User: A YugN-like family protein from Paenibacillus offers a site where acidic and basic side chains lie among exposed aromatic rings. How can a 63-residue helical minibinder cover the greasy parts while accommodating the charges?

Target: MIIDNTGLNGMTSDLAHLDESAEKLGFVRWQWEYYRATYDLKLEDRTNQADYFLRISTRAIEGKLESPDAVLAIESVYIGRATFPHGMEYESTIPQPIMNTANQRLQDLKALLA

Starting binder: GEEEELEILEEMLMRMEVLKEELFDLIEAGKMDSPEYKELKAELKSANREYIKYKKKFEEENQ

Here is the predicted structure of the unmutated complex.
Amino acid sequence: MIIDNTGLNGMTSDLAHLDESAEKLGFVRWQWEYYRATYDLKLEDRTNQADYFLRISTRAIEGKLESPDAVLAIESVYIGRATFPHGMEYESTIPQPIMNTANQRLQDLKALLA
Amino acid sequence: GEEEELEILEEMLMRMEVLKEELFDLIEAGKMDSPEYKELKAELKSANREYIKYKKKFEEENQ
Repeated sequence: MIIDNTGLNGMTSDLAHLDESAEKLGFVRWQWEYYRATYDLKLEDRTNQADYFLRISTRAIEGKLESPDAVLAIESVYIGRATFPHGMEYESTIPQPIMNTANQRLQDLKALLA
Repeated sequence: GEEEELEILEEMLMRMEVLKEELFDLIEAGKMDSPEYKELKAELKSANREYIKYKKKFEEENQ
């Protein structure tokens, strides 16, 4: 599910600042290309024994993701249910408490990047 | 051959997923300042770099 109206889309940051800000909030950077990465936050729903990933997708607009001086732009934010053994799917309804936590973490990240 | 190279890529990807899950376990336990967290984060960064290098080499050889 895409989360719109976060105020994050189009924001830019150098890699070092974005990593530090996102890490403070519990995100882990996932990278599989030189120019793209996601910042993933695992949200546990103990009531339903399910996990969700809040994912912020980014693209390098200057430099490569190996350099702390690279500049990343946030492209999109989405949330999905974690799948076994790993991965996520976007068809499950996201519980409101999980959405509330996700939205708070996104606002906290926006404040750190400002 | 190509089949063995794809298996190596898959193994690298699986290792990165394990490291990511271990990091989330430490985050949930409140251990982001621990030496263990710092080591796993560095290990994931290194694994990501090696995966991207190998994947790029594989793609160049098969185009």

Reply: Burying nonpolar surface generally helps, while burying a charge without a partner is costly. All structures and outcomes here are computed, so stronger or weaker binding is a prediction, never a measurement. Each trial edits the binder and is compared with the baseline, the best design so far.

User: What does Tyr37Ile do? This second-helix tyrosine packs against target Glu23 and hydrogen-bonds to it.

Reply: Predicted binding is weaker. Isoleucine makes no steady target contact, probably because it lacks both the reach and the hydroxyl.

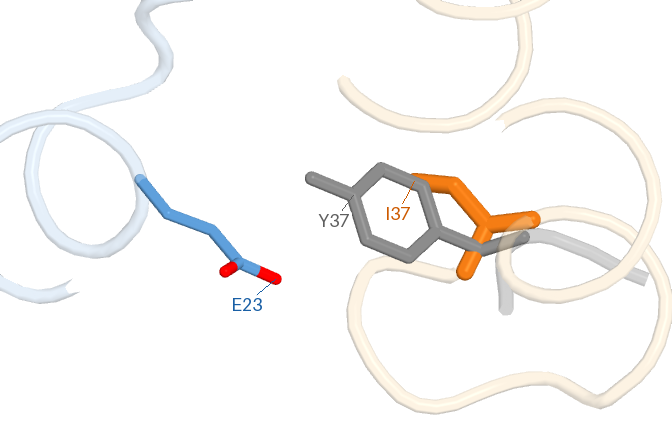
Tyr37Ile beside target Glu23, with the old side chain gray, the new one orange and target residues blue. In every panel, a dashed line is a polar contact in that particular model; the description keeps to bonds found in a majority of the models.

User: And Ile27Val with Lys41Glu? Ile27, in the first helix, rests on target Gly26; Lys41, in the second, forms a salt bridge with target Glu23.

Reply: The predicted loss is large, and the binder cannot be placed reliably. Facing Glu23 with another acid is a plausible cause, though the edits are not separated.

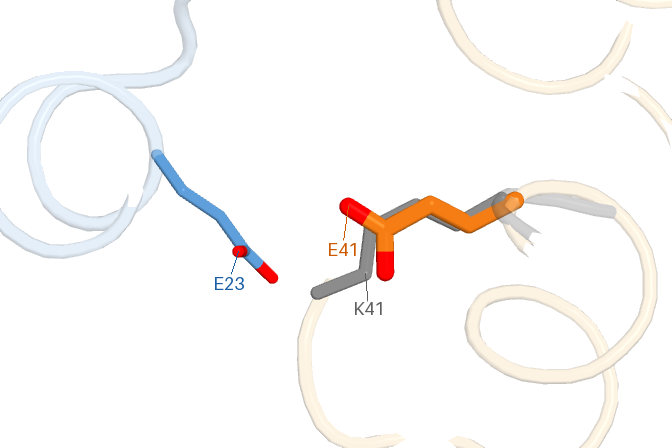
Lys41Glu near target Glu23, overlaid on the earlier pose.

User: What about Phe24Gln with Lys41Gln? Besides the lysine's bridge, this involves a first-helix ring lying on target Val28, Asp40, Leu41, Lys42 and Phe53.

Reply: This is a far poorer predicted binder, with no dependable docking position. Glutamine supplies neither a broad nonpolar face nor a positive charge, and either absence could matter.

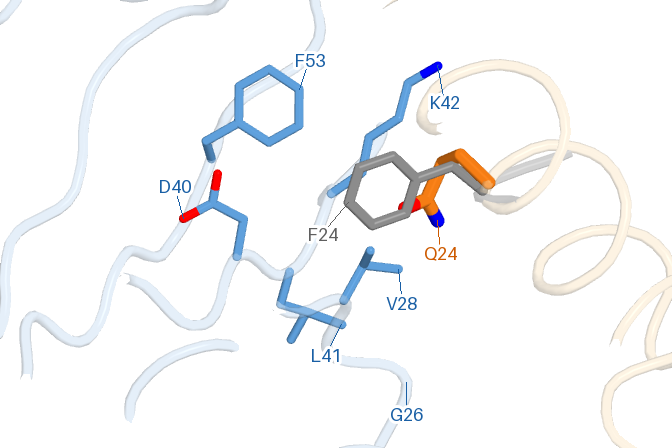
Phe24Gln overlaid on the earlier pose, among target Val28, Asp40, Leu41, Lys42 and Phe53.

User: How does Ile27Met fare, at the contact with target Gly26?

Reply: Predicted binding is about the same. Methionine also reaches target Glu23 and Val28, but some second-helix packing disappears, perhaps offsetting that.

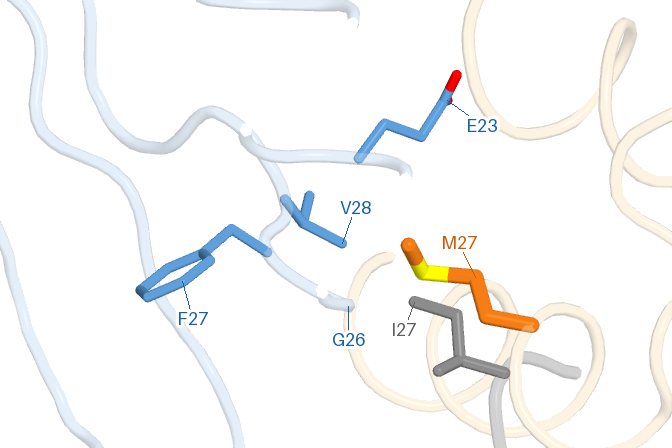
Ile27Met with target Glu23, Gly26 and Val28.

User: Take Glu21Pro with Glu28Asp, both in the first helix. Glu21 pairs with target Lys42, and Glu28 sits near the like charge of target Glu44.

Reply: They bring a predicted loss. Pro21 has no lasting contact, while Asp28 pairs with Lys42 but remains near Glu44. Proline may disturb the helix, and binder Tyr37 also loses its hold on target Glu23.

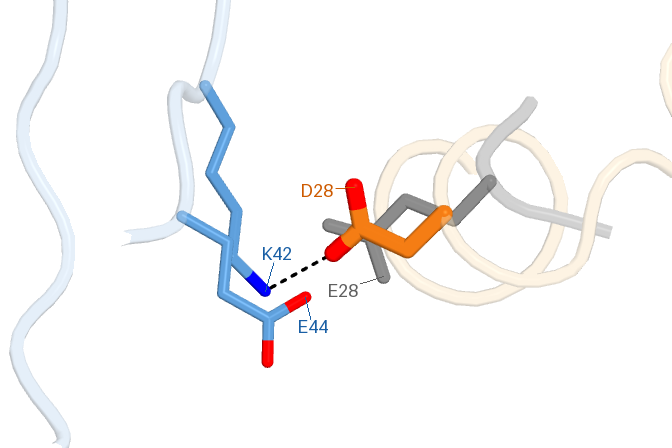
Glu28Asp beside target Lys42 and Glu44.

User: And Glu21Ala alone, at that bridge to target Lys42?

Reply: There is little predicted change. Alanine makes no steady contact, but binder Glu28 takes up Lys42. The bridge looks replaceable, so losing it probably does not explain the proline variant's result.

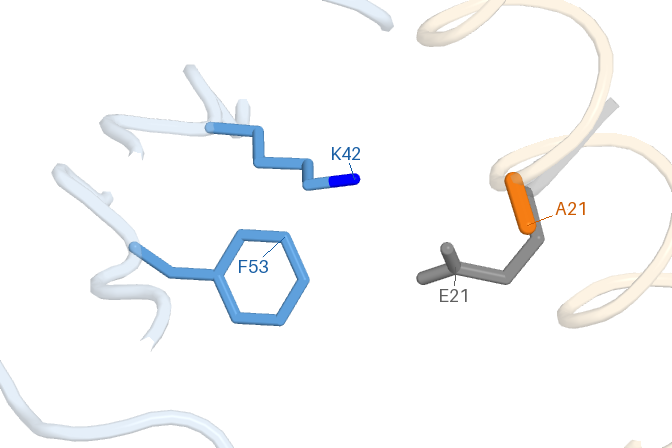
Glu21Ala near target Lys42 and Phe53.

User: What happens with Glu28Asn, where the glutamate faces target Glu44?

Reply: Predicted binding is stronger, and this becomes the baseline. Asparagine packs against Glu44 and hydrogen-bonds to it. A neutral donor likely turns repulsion into attraction, which aspartate could not do.

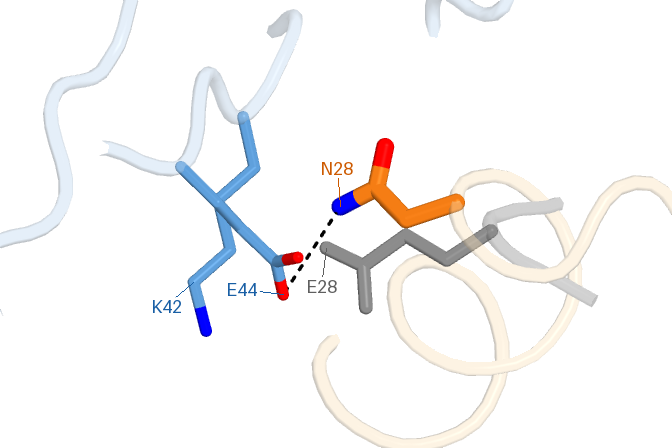
Glu28Asn with target Lys42 and Glu44.

User: Consider Tyr37Met with Lys41Leu. The old residues meet target Glu23 through a hydrogen bond and a salt bridge.

Reply: Predicted binding is much weaker, and the binder's placement is uncertain. Neither replacement can hydrogen-bond through its side chain, which may leave that carboxylate without a partner.

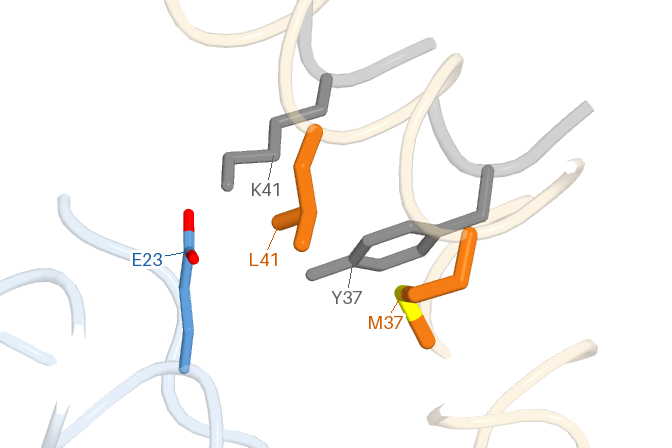
Lys41Leu and Tyr37Met around target Glu23.

User: What of Asn28His with Ile52Val? Asn28 bonds to target Glu44; Ile52, in the second helix, lies along the target loop of Gln31, Trp32, Glu33 and Tyr34.

Reply: The prediction is essentially unchanged, so Asn28 stays. Histidine keeps the Glu44 bond and adds one to the backbone of target Lys42, while valine covers the same loop. Both seem to preserve the existing roles.

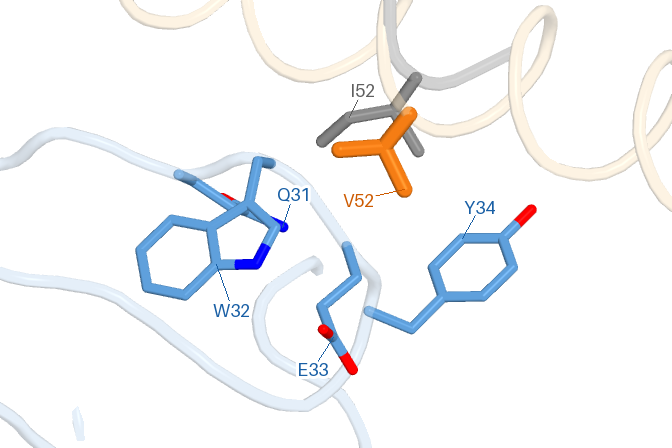
Ile52Val against target Gln31, Trp32, Glu33 and Tyr34.

User: How about Lys41His with Asn48Ser? Lys41 bridges to target Glu23, and second-helix Asn48 packs on target Gln31 and bonds to its backbone.

Reply: The pair gives a predicted gain and joins Asn28 in the baseline. His41 hydrogen-bonds to Glu23, and the smaller Ser48 keeps the backbone bond. Binder Lys45 also picks up a bridge to Glu23. The polar groups may fit together better, but neither edit can claim the credit alone.

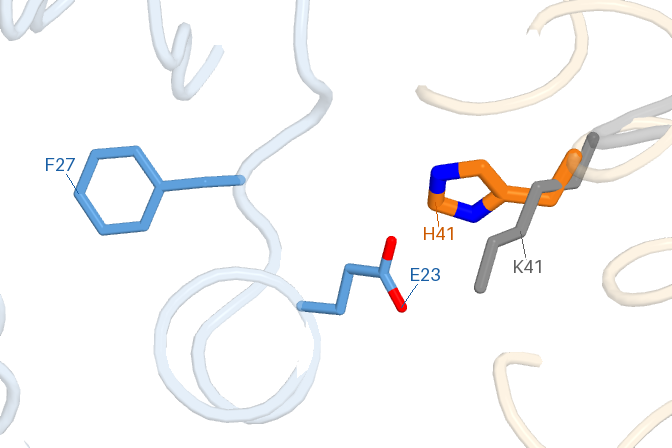
Lys41His near target Glu23 and Phe27.

User: And Lys45Tyr? This lysine pairs with target Asp19 and Glu23, close to the positive target Arg29.

Reply: Predicted binding holds level. Tyrosine gives up the bridges and packs on Arg29. New packing and relief from repulsion may balance the lost attraction.

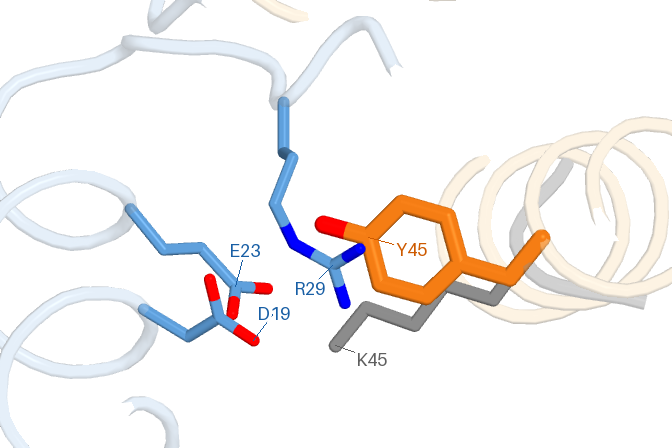
Lys45Tyr among target Asp19, Glu23 and Arg29.

User: What does Ile52Val do by itself, on the target loop from Gln31 to Tyr34?

Reply: It makes no appreciable predicted difference. Valine touches the same residues, so isoleucine's extra carbon appears dispensable.

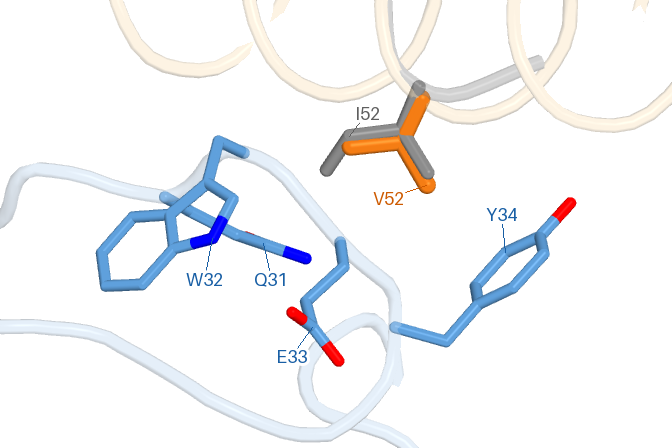
Ile52Val along target Gln31, Trp32, Glu33 and Tyr34.

User: Suppose Lys20Arg accompanies Ile52Val on that loop. First-helix Lys20 lies on target Trp30 and bridges to target Asp40, near target Arg55.

Reply: The predicted outcome matches the baseline. Valine keeps its loop contacts. Arginine retains Trp30 and the bridge and reaches target Phe53, but is still near Arg55. Either long, positive side chain seems to serve.

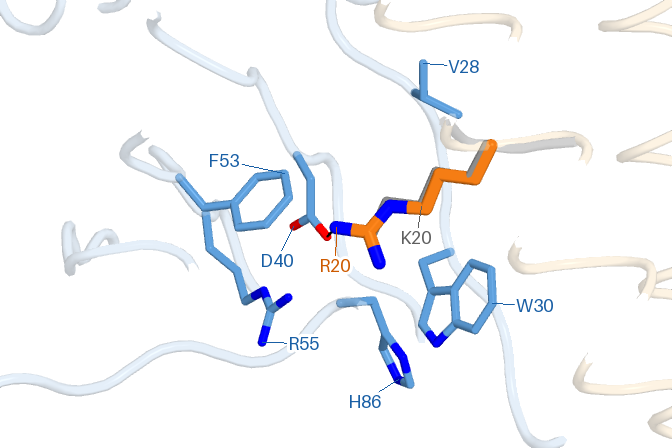
Lys20Arg with target Trp30, Asp40, Phe53 and Arg55.

User: What about Phe24Tyr with Lys45Asp? Phe24 covers the target strands around Val28 and Phe53, and Lys45 pairs with target Asp19 and Glu23.

Reply: A large predicted loss follows. Tyr24 bonds to the backbone of target Asp40 but loses target Leu41, and Asp45 only grazes target Arg29. Since Lys45Tyr sheds the bridges harmlessly, the likelier causes are a crowded hydroxyl, an acid near target acids, or both.

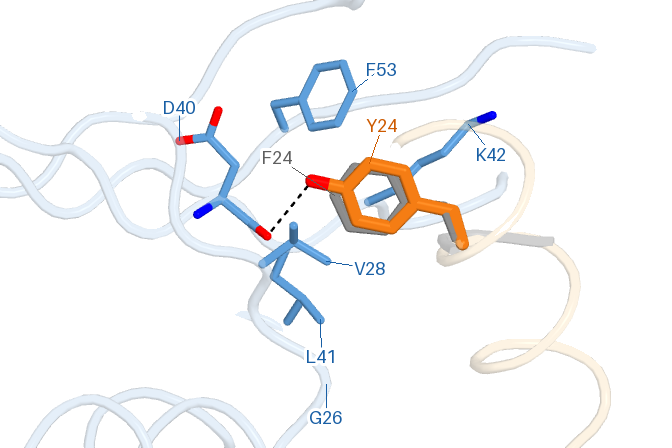
Phe24Tyr among target Val28, Asp40, Leu41, Lys42 and Phe53.

User: And Glu21Phe with Phe24Val? Glu21 bridges to target Lys42, beside the patch under Phe24.

Reply: The variant is a much poorer predicted binder, and no trustworthy arrangement emerges. Valine may be too small for the patch, with a ring one turn away unable to compensate. Phe21 could also be harmful itself.

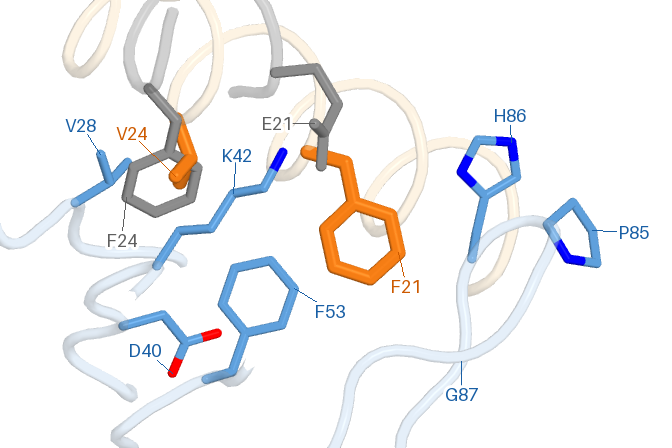
Phe24Val and Glu21Phe near target Val28, Lys42, Phe53 and His86.

User: How do Glu17Asp and Ile52Phe fare? First-helix Glu17 packs on target Trp30 and His86, bonding to the latter, and Ile52 lines the target's Gln31 to Tyr34 loop.

Reply: Predicted binding weakens. Asp17 keeps His86 but trades Trp30 for target Pro85, and binder Leu13 loses Trp30 too. Phe52 retains the loop, while binder Lys55 loses its bond to the backbone of target Trp32. A shorter reach at 17 or more bulk at 52 could be responsible.

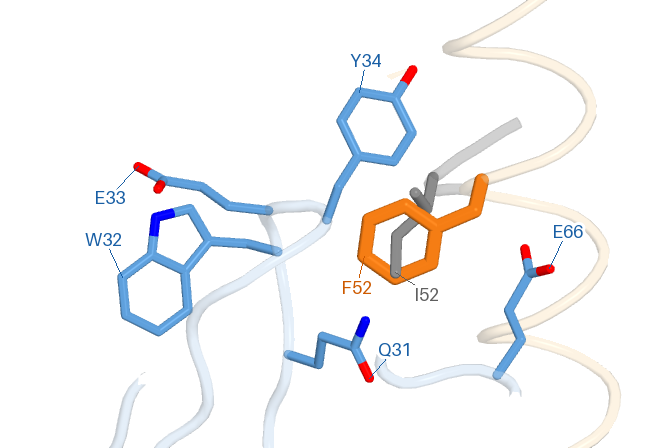
Ile52Phe against target Gln31, Trp32, Glu33 and Tyr34.

User: What about Glu17Met with His41Lys? Glu17 touches target Trp30 and His86, and His41 bonds to target Glu23.

Reply: There is neither predicted gain nor loss. Met17 packs on both rings and bonds to His86 through its backbone, suggesting that length matters more than charge here. Lys41 bridges to Glu23 as binder Lys45 lets go of it.

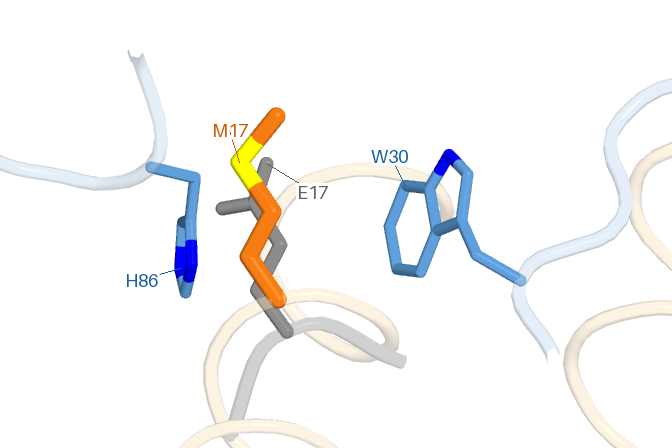
Glu17Met beside target Trp30 and His86.

User: And Phe24Leu with Tyr51Trp? Phe24 sits on the target's strand patch, and second-helix Tyr51 packs against target Trp32.

Reply: Predicted binding is far weaker. Leucine touches the same residues, and Trp51 adds a bond to Trp32's backbone, so the edited positions' contacts do not explain it. Elsewhere, binder His41 loses target Glu23 and binder Glu21 loses target Lys42, hinting that either edit shifts the binder.

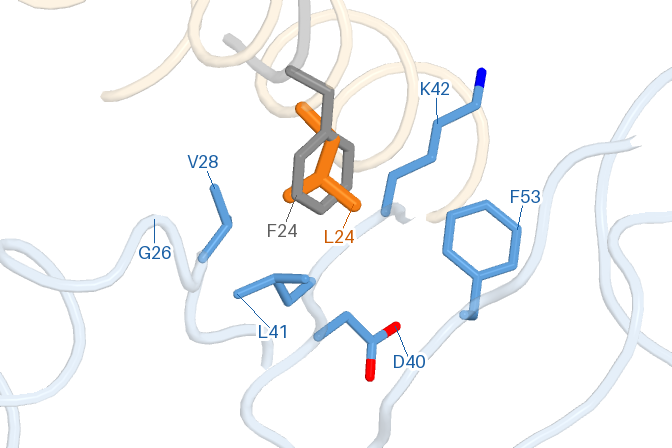
Phe24Leu among target Val28, Asp40, Leu41, Lys42 and Phe53.

User: What do Lys53Leu and Lys55Asp do in the second helix? Lys53 only brushes target Tyr34, and Lys55 bonds to the backbone of target Trp32.

Reply: The result is a predicted loss. Leu53 remains marginal, Asp55 makes no steady contact, and binder Lys45 loses target Glu23. Short, acidic aspartate cannot donate lysine's hydrogen bond, a likely contributor, though the edits are not tested apart.

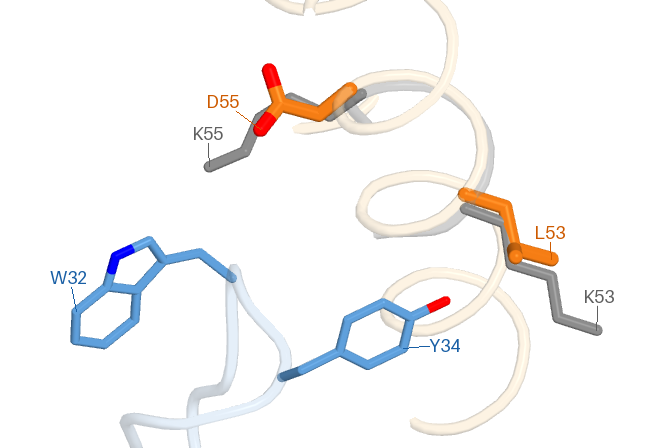
Lys55Asp and Lys53Leu near target Trp32 and Tyr34.

User: Which design is best overall, and what does this target want?

Reply: The best carries Glu28Asn, Lys41His and Asn48Ser. It is a far better predicted binder than the start, with a confidently modelled interface.

Final binder: GEEEELEILEEMLMRMEVLKEELFDLINAGKMDSPEYKELHAELKSASREYIKYKKKFEEENQ

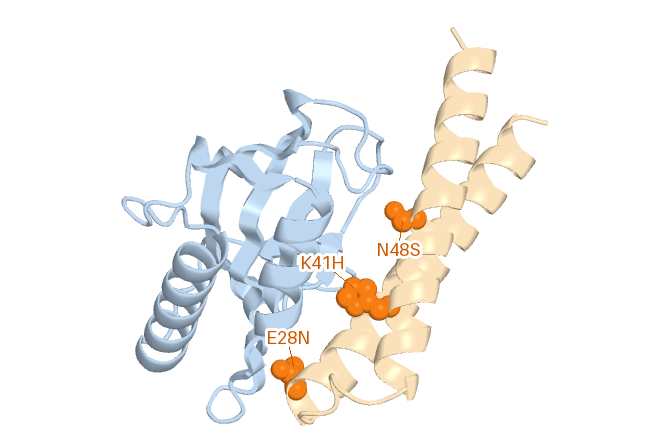
The final complex, with the target pale blue, the binder pale orange and side chains that differ from the start as orange spheres.

On the first helix, the predictions favor keeping Phe24 over the target's strands. Every variant replacing it fares far worse, though each carries another edit. Target Trp30 is covered by binder Leu13, Met16 and long side chains at 17 and 20, with a positive charge at 20 for target Asp40. Position 28 favors a neutral hydrogen-bond donor facing target Glu44.

On the second helix, the predictions favor histidine or lysine at 41 for target Glu23, alongside Ser48 at target Gln31. The target loop from Gln31 to Tyr34 suits Tyr51, isoleucine or valine at 52, and a long donor such as Lys55. Binder positions 21, 27 and 45 allow some variation.

The predictions argue against acids at binder positions 28, 41, 45 and 55, proline in the first helix, and leaving target Glu23 without polar partners, although much of that evidence comes from paired edits.